The surface this binder covers is a patchwork of loops, short strands and helices, where aromatic side chains lie among several arginines. It belongs to the target, a bacterial amidohydrolase-related domain-containing protein. All structures and binding effects here are computed, not observed.

Target sequence: MDYGIIDCHAHIFPPAATAAGFQDVTTHLLHQQRSMHVHGNQPYRRMGDRSVATDRPLWDPNDPSAAGRKDVNFRVGTHGRYEWTVDGEDQYVQFLAPWMSNLEMPAETLLAYMNYAGVATAVLQNDHIYGNLAEDFAAASTDHPGRFIGLAQVEEAFAYADTELQRLHDEVGRLGMAGFYFTTTGLFRSGYKPMHSDPVYDPYWSLVERSGLPIFWVQSGNSPVGTYEDEMRHLARIVERFPRIRHILVHGVPTALYAGENDRLTLPPILEMLLTEAPVSAEILYPIAWGGRQEYPYPRAHVHIRQLLDRFGAGRFLWGSDAPNVDRYCTYTQSLTYFTKYSDYLSDADRRAILRDNAVALIPALRQTAAQR

The starting binder, a 75-residue minibinder: MRVVKKYELEGYTVSISLPDDIDEDDIDIDEFFEENKESFEEFIFEYGMDIEAQVPSKSDPEFLRLIKVVFKKND

Here is the predicted structure of the unmutated complex.
Amino acid sequence: MDYGIIDCHAHIFPPAATAAGFQDVTTHLLHQQRSMHVHGNQPYRRMGDRSVATDRPLWDPNDPSAAGRKDVNFRVGTHGRYEWTVDGEDQYVQFLAPWMSNLEMPAETLLAYMNYAGVATAVLQNDHIYGNLAEDFAAASTDHPGRFIGLAQVEEAFAYADTELQRLHDEVGRLGMAGFYFTTTGLFRSGYKPMHSDPVYDPYWSLVERSGLPIFWVQSGNSPVGTYEDEMRHLARIVERFPRIRHILVHGVPTALYAGENDRLTLPPILEMLLTEAPVSAEILYPIAWGGRQEYPYPRAHVHIRQLLDRFGAGRFLWGSDAPNVDRYCTYTQSLTYFTKYSDYLSDADRRAILRDNAVALIPALRQTAAQR
Amino acid sequence: MRVVKKYELEGYTVSISLPDDIDEDDIDIDEFFEENKESFEEFIFEYGMDIEAQVPSKSDPEFLRLIKVVFKKND
Repeated sequence: MDYGIIDCHAHIFPPAATAAGFQDVTTHLLHQQRSMHVHGNQPYRRMGDRSVATDRPLWDPNDPSAAGRKDVNFRVGTHGRYEWTVDGEDQYVQFLAPWMSNLEMPAETLLAYMNYAGVATAVLQNDHIYGNLAEDFAAASTDHPGRFIGLAQVEEAFAYADTELQRLHDEVGRLGMAGFYFTTTGLFRSGYKPMHSDPVYDPYWSLVERSGLPIFWVQSGNSPVGTYEDEMRHLARIVERFPRIRHILVHGVPTALYAGENDRLTLPPILEMLLTEAPVSAEILYPIAWGGRQEYPYPRAHVHIRQLLDRFGAGRFLWGSDAPNVDRYCTYTQSLTYFTKYSDYLSDADRRAILRDNAVALIPALRQTAAQR
Repeated sequence: MRVVKKYELEGYTVSISLPDDIDEDDIDIDEFFEENKESFEEFIFEYGMDIEAQVPSKSDPEFLRLIKVVFKKND
């Protein structure tokens, strides 16, 4: 491959036990605890025997706001874990790969992954679980020209507030952030009232639309926003009111929810409408996007990708790794090569579109990087 | 990539591989394994199938290396 491959979804972050760009460690832990409450892909386990714990002790089920946080000594552990204590019993969740002892991902580590795999540029996503990271992303871009571009973070629950809008102008302007990151998990800070599609949010969506920059969407689990289809209904309302915003669905199409007999995908009509009639694109991420263990080169992923491409076309999809989360399931290299080496059902043009050209079209900062390549 | 050493751990064969352009004398492989042994036990427990990992090593503070580790169940 003689073009620059773009990873549309990667993370760098300082040690999880630090403030990581928040005001203090307590604020960072609040976001981490909320994220582990809504997180559904790894079980909670008892530390003594590793048995599955079925209770959900991190948050009050009747109070989804910040006040609902349970005092269970939630903490950053070792070996990629978050840990807590319930009735004298230590429990954990395996968030990152066990060799990630400090729960950190330095830019130099991601760069080593990229160099080994032959990836030219990564888009750095800015989730609260890792920190408030626009300064870190700007530094990584400066230290490694052409290798990283960052997404701006907002306090989602208050994104419409003048102080947040001013902060976003600073992140885009001074720090050079190349797009926006929005997770509905962050709505817990206001108790999910208002919802992000309510008219009070219009100043935020107007800022995004006027910017000409894309927004990356992350849906929450186990929250008052509702099901995946409810998340898509909120997005559709925003698309209707702000039709020039370009959206990218983080983690892609959730094929595990919609795969039936013989891995045939039956997608909800709202998602089909968004991917055909609205300016909405989706990531291709394995193994995070397809939720489950498969052996390389992941034949179920190919069955699903083929159906998605037949239905929506290659122009709707962007490849990404979700590094370092992918390390729970495979190597960084395998997260690329299963696609590059085993996608004989694609033309070279369609493969290049997914690996580069679609991201270049959606993200203005990548056009300047692409011209230098 | 070449396998430079194998270990037995928790019913798995754990194979350590280096890129061909890295001399195995530049990395203390036994020290690398011992530093990560507990993490490998946790990884084996969490994933009960054959799997590969790329584990960063900072044994030389000036050169970050990606060490390939292959976990293969003996049974």

Trial 1 makes Y47F+R65N. The binder's helical Y47 rests against target R293, R328 and Y329 and hydrogen-bonds to the R328 backbone, while R65, on a strand, has no lasting contact. The sequence containing both is predicted to bind more tightly and becomes the running best. F47 keeps R328 and Y329 and reaches target Q42 and Q94. N65 hydrogen-bonds to the target's A112 backbone and meets Y116. Either a better-seated ring or the new polar contact could be responsible.

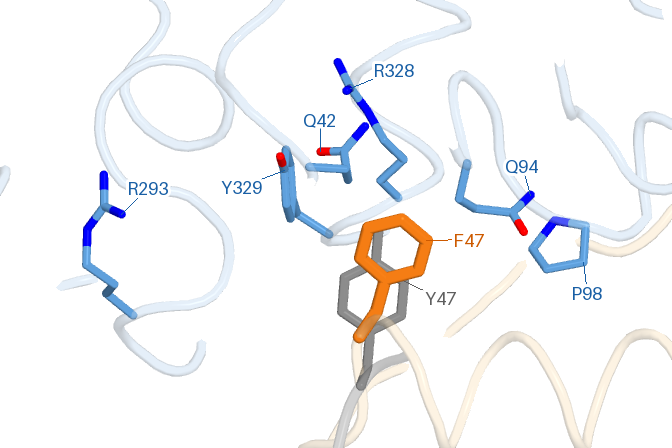
Y47F near target Q42, Q94, R328 and Y329, with the old side chain gray, the new one orange and target residues blue. Dashes in these pictures mark polar contacts in a single prediction; a bond that most other predictions lack is treated as absent in the text.

Trial 2 makes D50L+E52L. The binder's loop residue D50 sits near the like-charged target E295, and E52, on the following strand, touches target Q334. Introduced into this binder, the pair is a large predicted setback and is dropped. No reliable bound structure emerges. Leucine removes the charge clash but cannot hydrogen-bond through its side chain, which may suit these polar neighbors poorly.

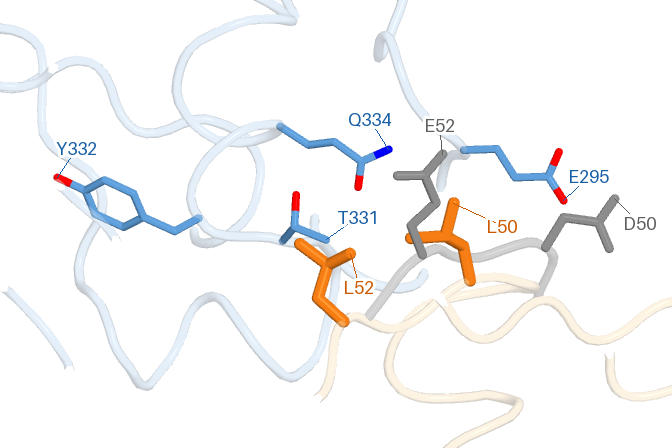
D50L+E52L laid onto the earlier pose, near target E295 and Q334.

Trial 3 makes S39W+P56L. On the binder's helix, S39 hydrogen-bonds to the target's P98 backbone and nestles against P98 and W99. The strand residue P56 also touches W99. The expected consequence is weakened binding, so neither stays. W39 bonds to target H79, L56 meets target T109, and both lose W99, as do binder F40 and A53. Extra bulk may push the binder off that tryptophan.

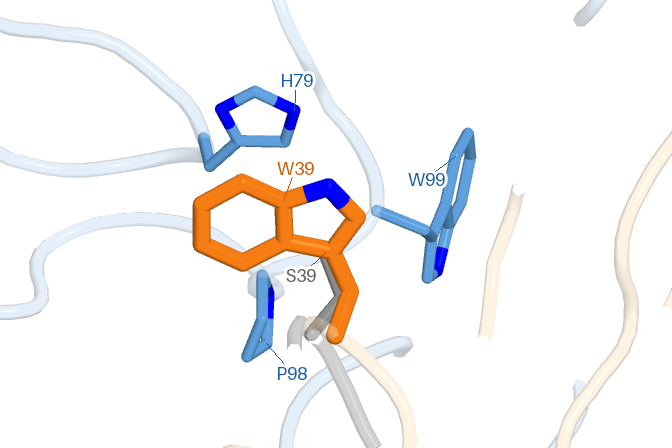
S39W beside target H79, P98 and W99.

Trial 4 makes M49I+A53V. The binder's loop residue M49 lies against target Q294, and its strand residue A53 against target W99. If tested, this variant should come out far behind the running best, and it is set aside. I49 touches R293 instead and V53 keeps W99, but binder F40 loses W99 and F47 loses target Q42. Both new side chains branch near the backbone, perhaps making them awkward to fit.

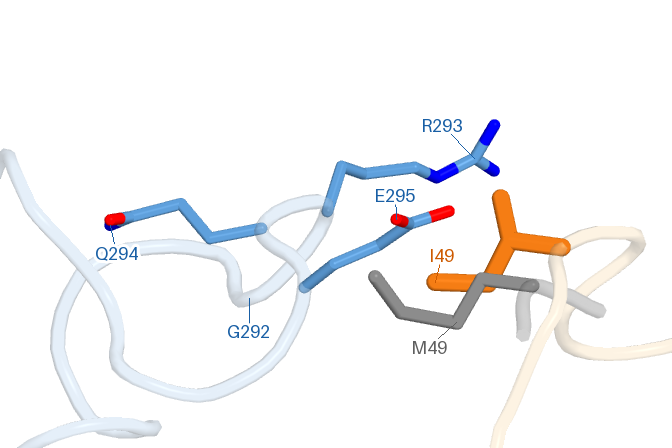
M49I beside target R293, Q294 and E295.

Trial 5 makes M49Y+F71L, again replacing the methionine on target Q294, along with a strand phenylalanine that only grazes target W99. The predicted binding outlook is strongly negative, and the running best stands. Neither new residue keeps a stable contact. Position 49 may need methionine's flexibility, though losing F71 could also disturb the binder's fold.

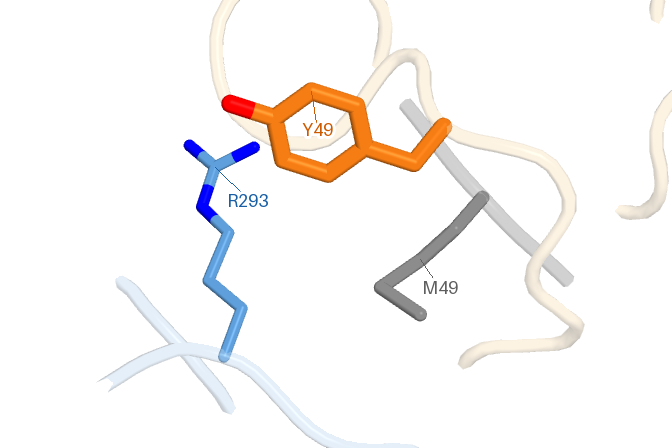
M49Y near target R293, with the old binder laid onto the new pose.

Trial 6 makes R2K+D50N. Binder R2, on the first strand, has no regular partner on the target, and D50 still faces target E295. Adding these substitutions should make binding tighter, and both are carried forward. K2 stays uninvolved, while N50 touches and hydrogen-bonds to E295. Trading repulsion for a hydrogen bond, something leucine could not offer, is the likeliest explanation, although D50N is not tested alone.

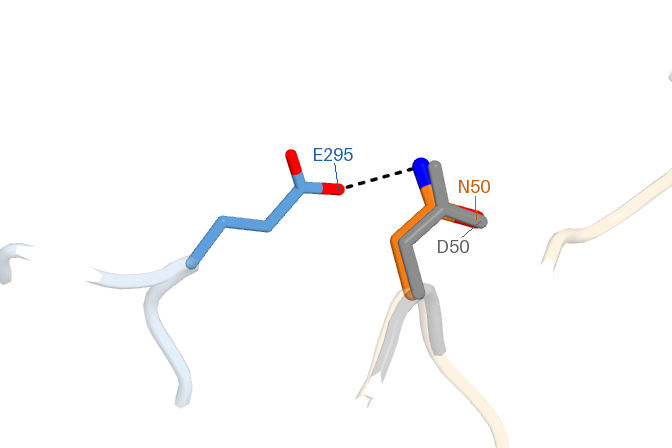
D50N beside target E295.

Trial 7 makes Q54N+N65A. The binder's strand residue Q54 lies against target Y113 and T331, while N65 holds the target's A112 backbone and touches Y116. The resulting sequence is predicted to bind far more loosely and is discarded. Its placement on the target is uncertain. Shortening one amide and removing the other may loosen both strands' hold.

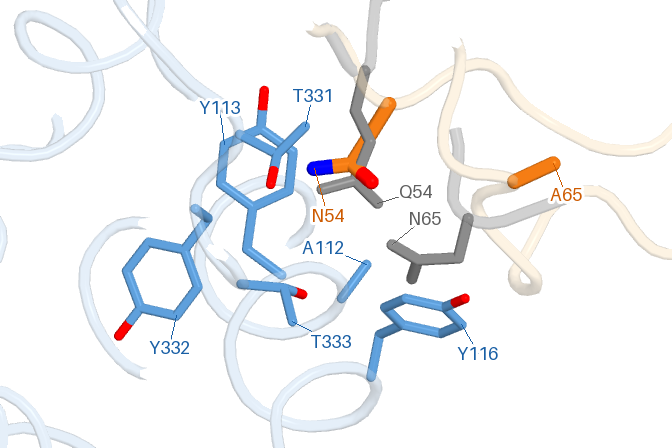
Q54N+N65A near target A112, Y113, Y116 and T331.

Trial 8 makes S39Y+G48D. Binder S39 sits against target P98 and W99, and the loop residue G48 forms a backbone hydrogen bond to target R293. The pair is a predicted setback for binding and is not kept. Like tryptophan before it, Y39 bonds to target H79 and gives up both W99 and the P98 backbone bond, suggesting that this spot suits a small residue. D48 finds no steady partner.

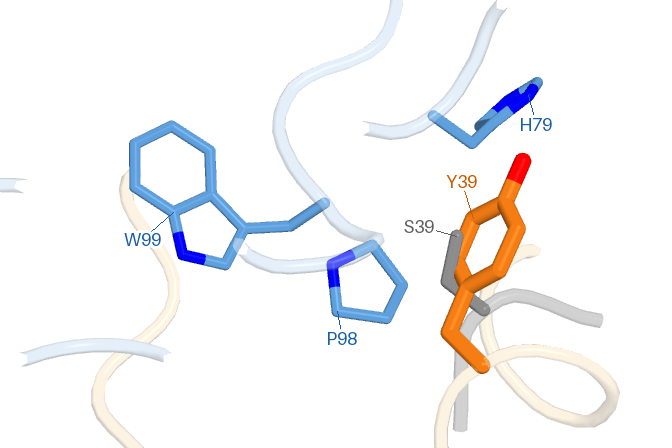
S39Y beside target H79, P98 and W99.

Trial 9 makes F45D+E62G. The binder's helical F45 lies against target R45 and R50, and its loop residue E62 merely brushes target A112. The computed consequence is greatly weakened binding, and the pair is dropped. D45 forms a salt bridge with R50 but loses R45, and G62 makes no lasting contact. One charge pair may not replace a broad ring lying against two arginines.

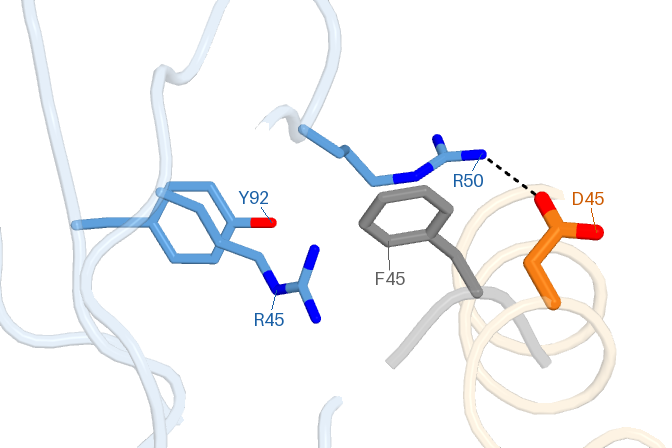
F45D beside target R45, R50 and Y92.

Trial 10 makes F45H+I51L, replacing that same ring and a strand isoleucine that skims target R328, Y329 and C330. This variant is expected to finish behind the running best, so it goes no further. H45 keeps only target R50, and L51 just grazes Y329. As with aspartate, a smaller, more polar residue at 45 seems unable to cover both arginines.

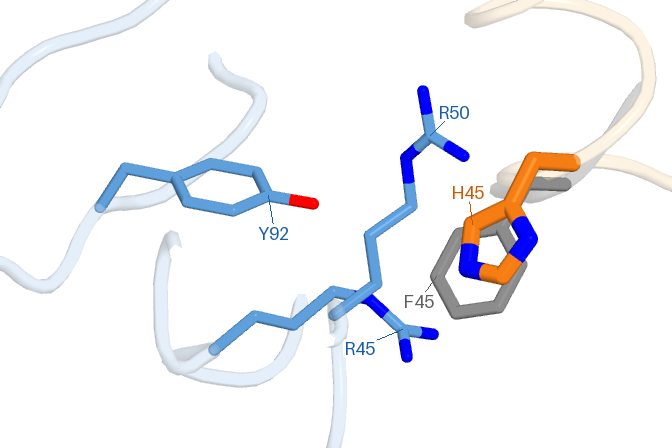
F45H beside target R45, R50 and Y92.

Trial 11 makes Q54M+V55S. Binder Q54 touches target Y113 and T331, and its strand neighbor V55 rests on target W99. The modelled outlook is strongly negative, and neither is retained. No dependable pose is found. Serine offers the tryptophan little nonpolar surface, and position 54 may need both glutamine's length and its amide, but the effects cannot be separated.

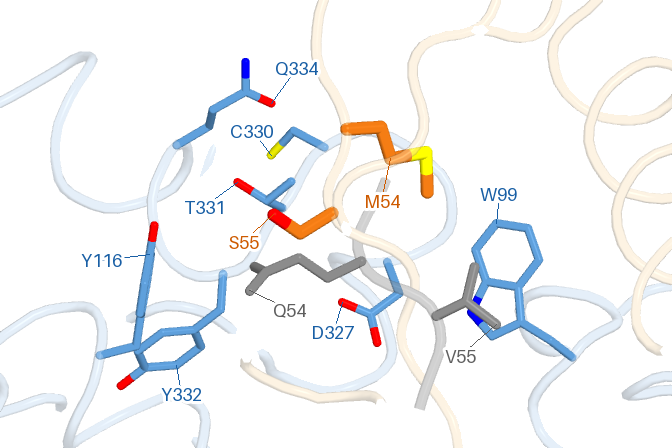
Q54M+V55S laid onto the earlier pose, near target W99, C330 and T331.

Trial 12 makes D26E+I51Q. The binder's loop residue D26 has no steady contact, and I51 only skims target R328, Y329 and C330. Adding the pair should tighten binding, and it becomes the running best. E26 remains without a partner, but Q51 hydrogen-bonds to target R293 and the R328 backbone. Binder E38 and S39 also gain bonds to target H79. Glutamine probably satisfies polar groups that isoleucine and leucine cannot.

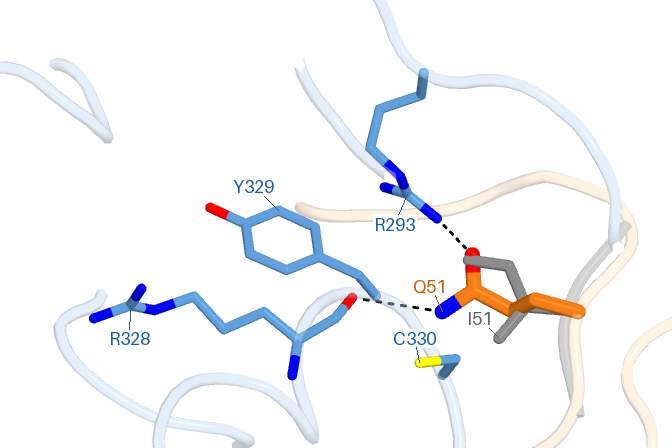
I51Q beside target R293, R328, Y329 and C330.

Trial 13 makes E46V+E52Q. The binder's helical E46 forms a salt bridge with target R45 and touches Q42 and Q94, while E52 now hydrogen-bonds to target Q334. The sequence with both is predicted to bind much more loosely and is left behind. V46 keeps only Q94, Q52 touches Q334 without bonding, and the hydrogen bonds to target H79 vanish. Losing either acid could be to blame.

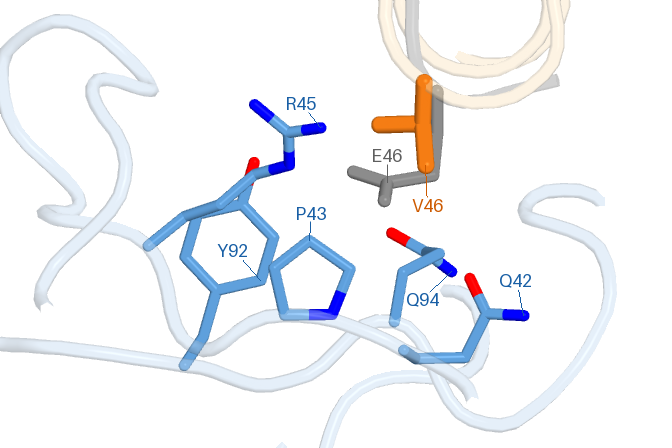
E46V beside target Q42, R45 and Q94.

Trial 14 makes E42T+E46R. On the binder's helix, E42 forms salt bridges with target R50 and R81 and touches P98, while E46 pairs with target R45. Together the substitutions are a major predicted setback and are not adopted. The model cannot place this variant with confidence. Removing both acids and adding a positive charge probably turns attraction to the arginines into repulsion.

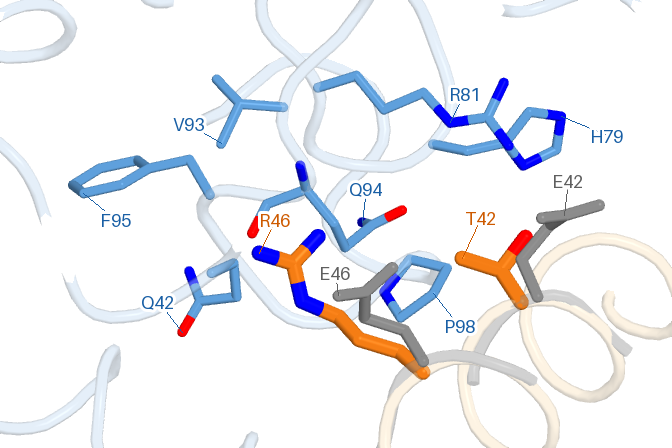
E42T+E46R laid onto the earlier pose, near target Q42, R81, Q94 and P98.

Trial 15 makes E46Y+A53H, replacing the glutamate paired with target R45 and the alanine against target W99. The expected consequence is much weaker binding, so the running best stands. Y46 hydrogen-bonds to target Q42 and R293 and touches Q94 and R328, but the salt bridge is gone. H53 keeps W99, while binder S39 no longer nestles against it or P98. New contacts apparently cannot offset the lost charge, crowding at 53, or both.

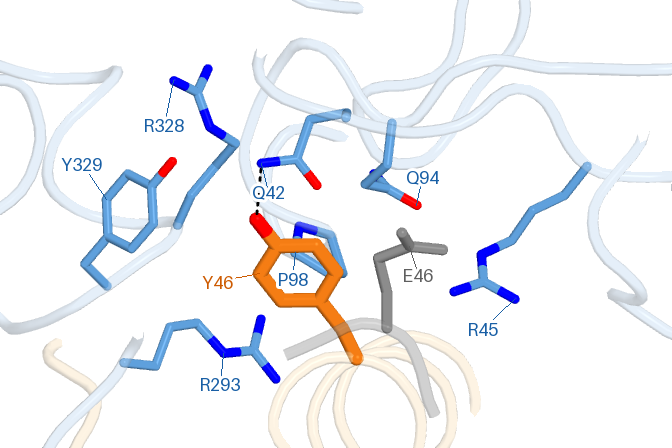
E46Y beside target Q42, R45, Q94, R293 and R328.

The best design overall comes from trial 12 and carries R2K+D26E+Y47F+D50N+I51Q+R65N. It is predicted to bind far better than the start, with a confidently modelled interface, although N65's early contacts are no longer evident.

Final sequence: MKVVKKYELEGYTVSISLPDDIDEDEIDIDEFFEENKESFEEFIFEFGMNQEAQVPSKSDPEFLNLIKVVFKKND

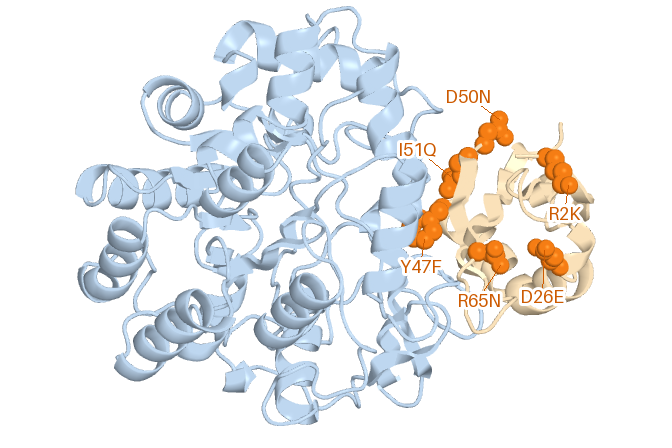
The final complex, with the target pale blue, the binder pale orange and side chains that differ from the start as orange spheres.

Since every trial pairs substitutions, preferences at single positions remain inferences. Around target P98 and W99, the predictions favor a close-fitting patch: binder F40, F43 and V55, with small residues at 39 and 53. For target R45, R50 and R81, they favor glutamates at binder positions 42 and 46 and phenylalanine at 45, with another phenylalanine at 47 against target Q42, Q94 and R328.

The next stretch of the binder does best with flexible M49 followed by polar partners: N50 for target E295, Q51 for target R293 and the R328 backbone, E52 for target Q334, and Q54 beside target T331. The predictions argue against crowding W99, removing the acids that face the arginines, leaving an acid beside E295, or putting hydrophobic side chains where the target offers hydrogen bonds.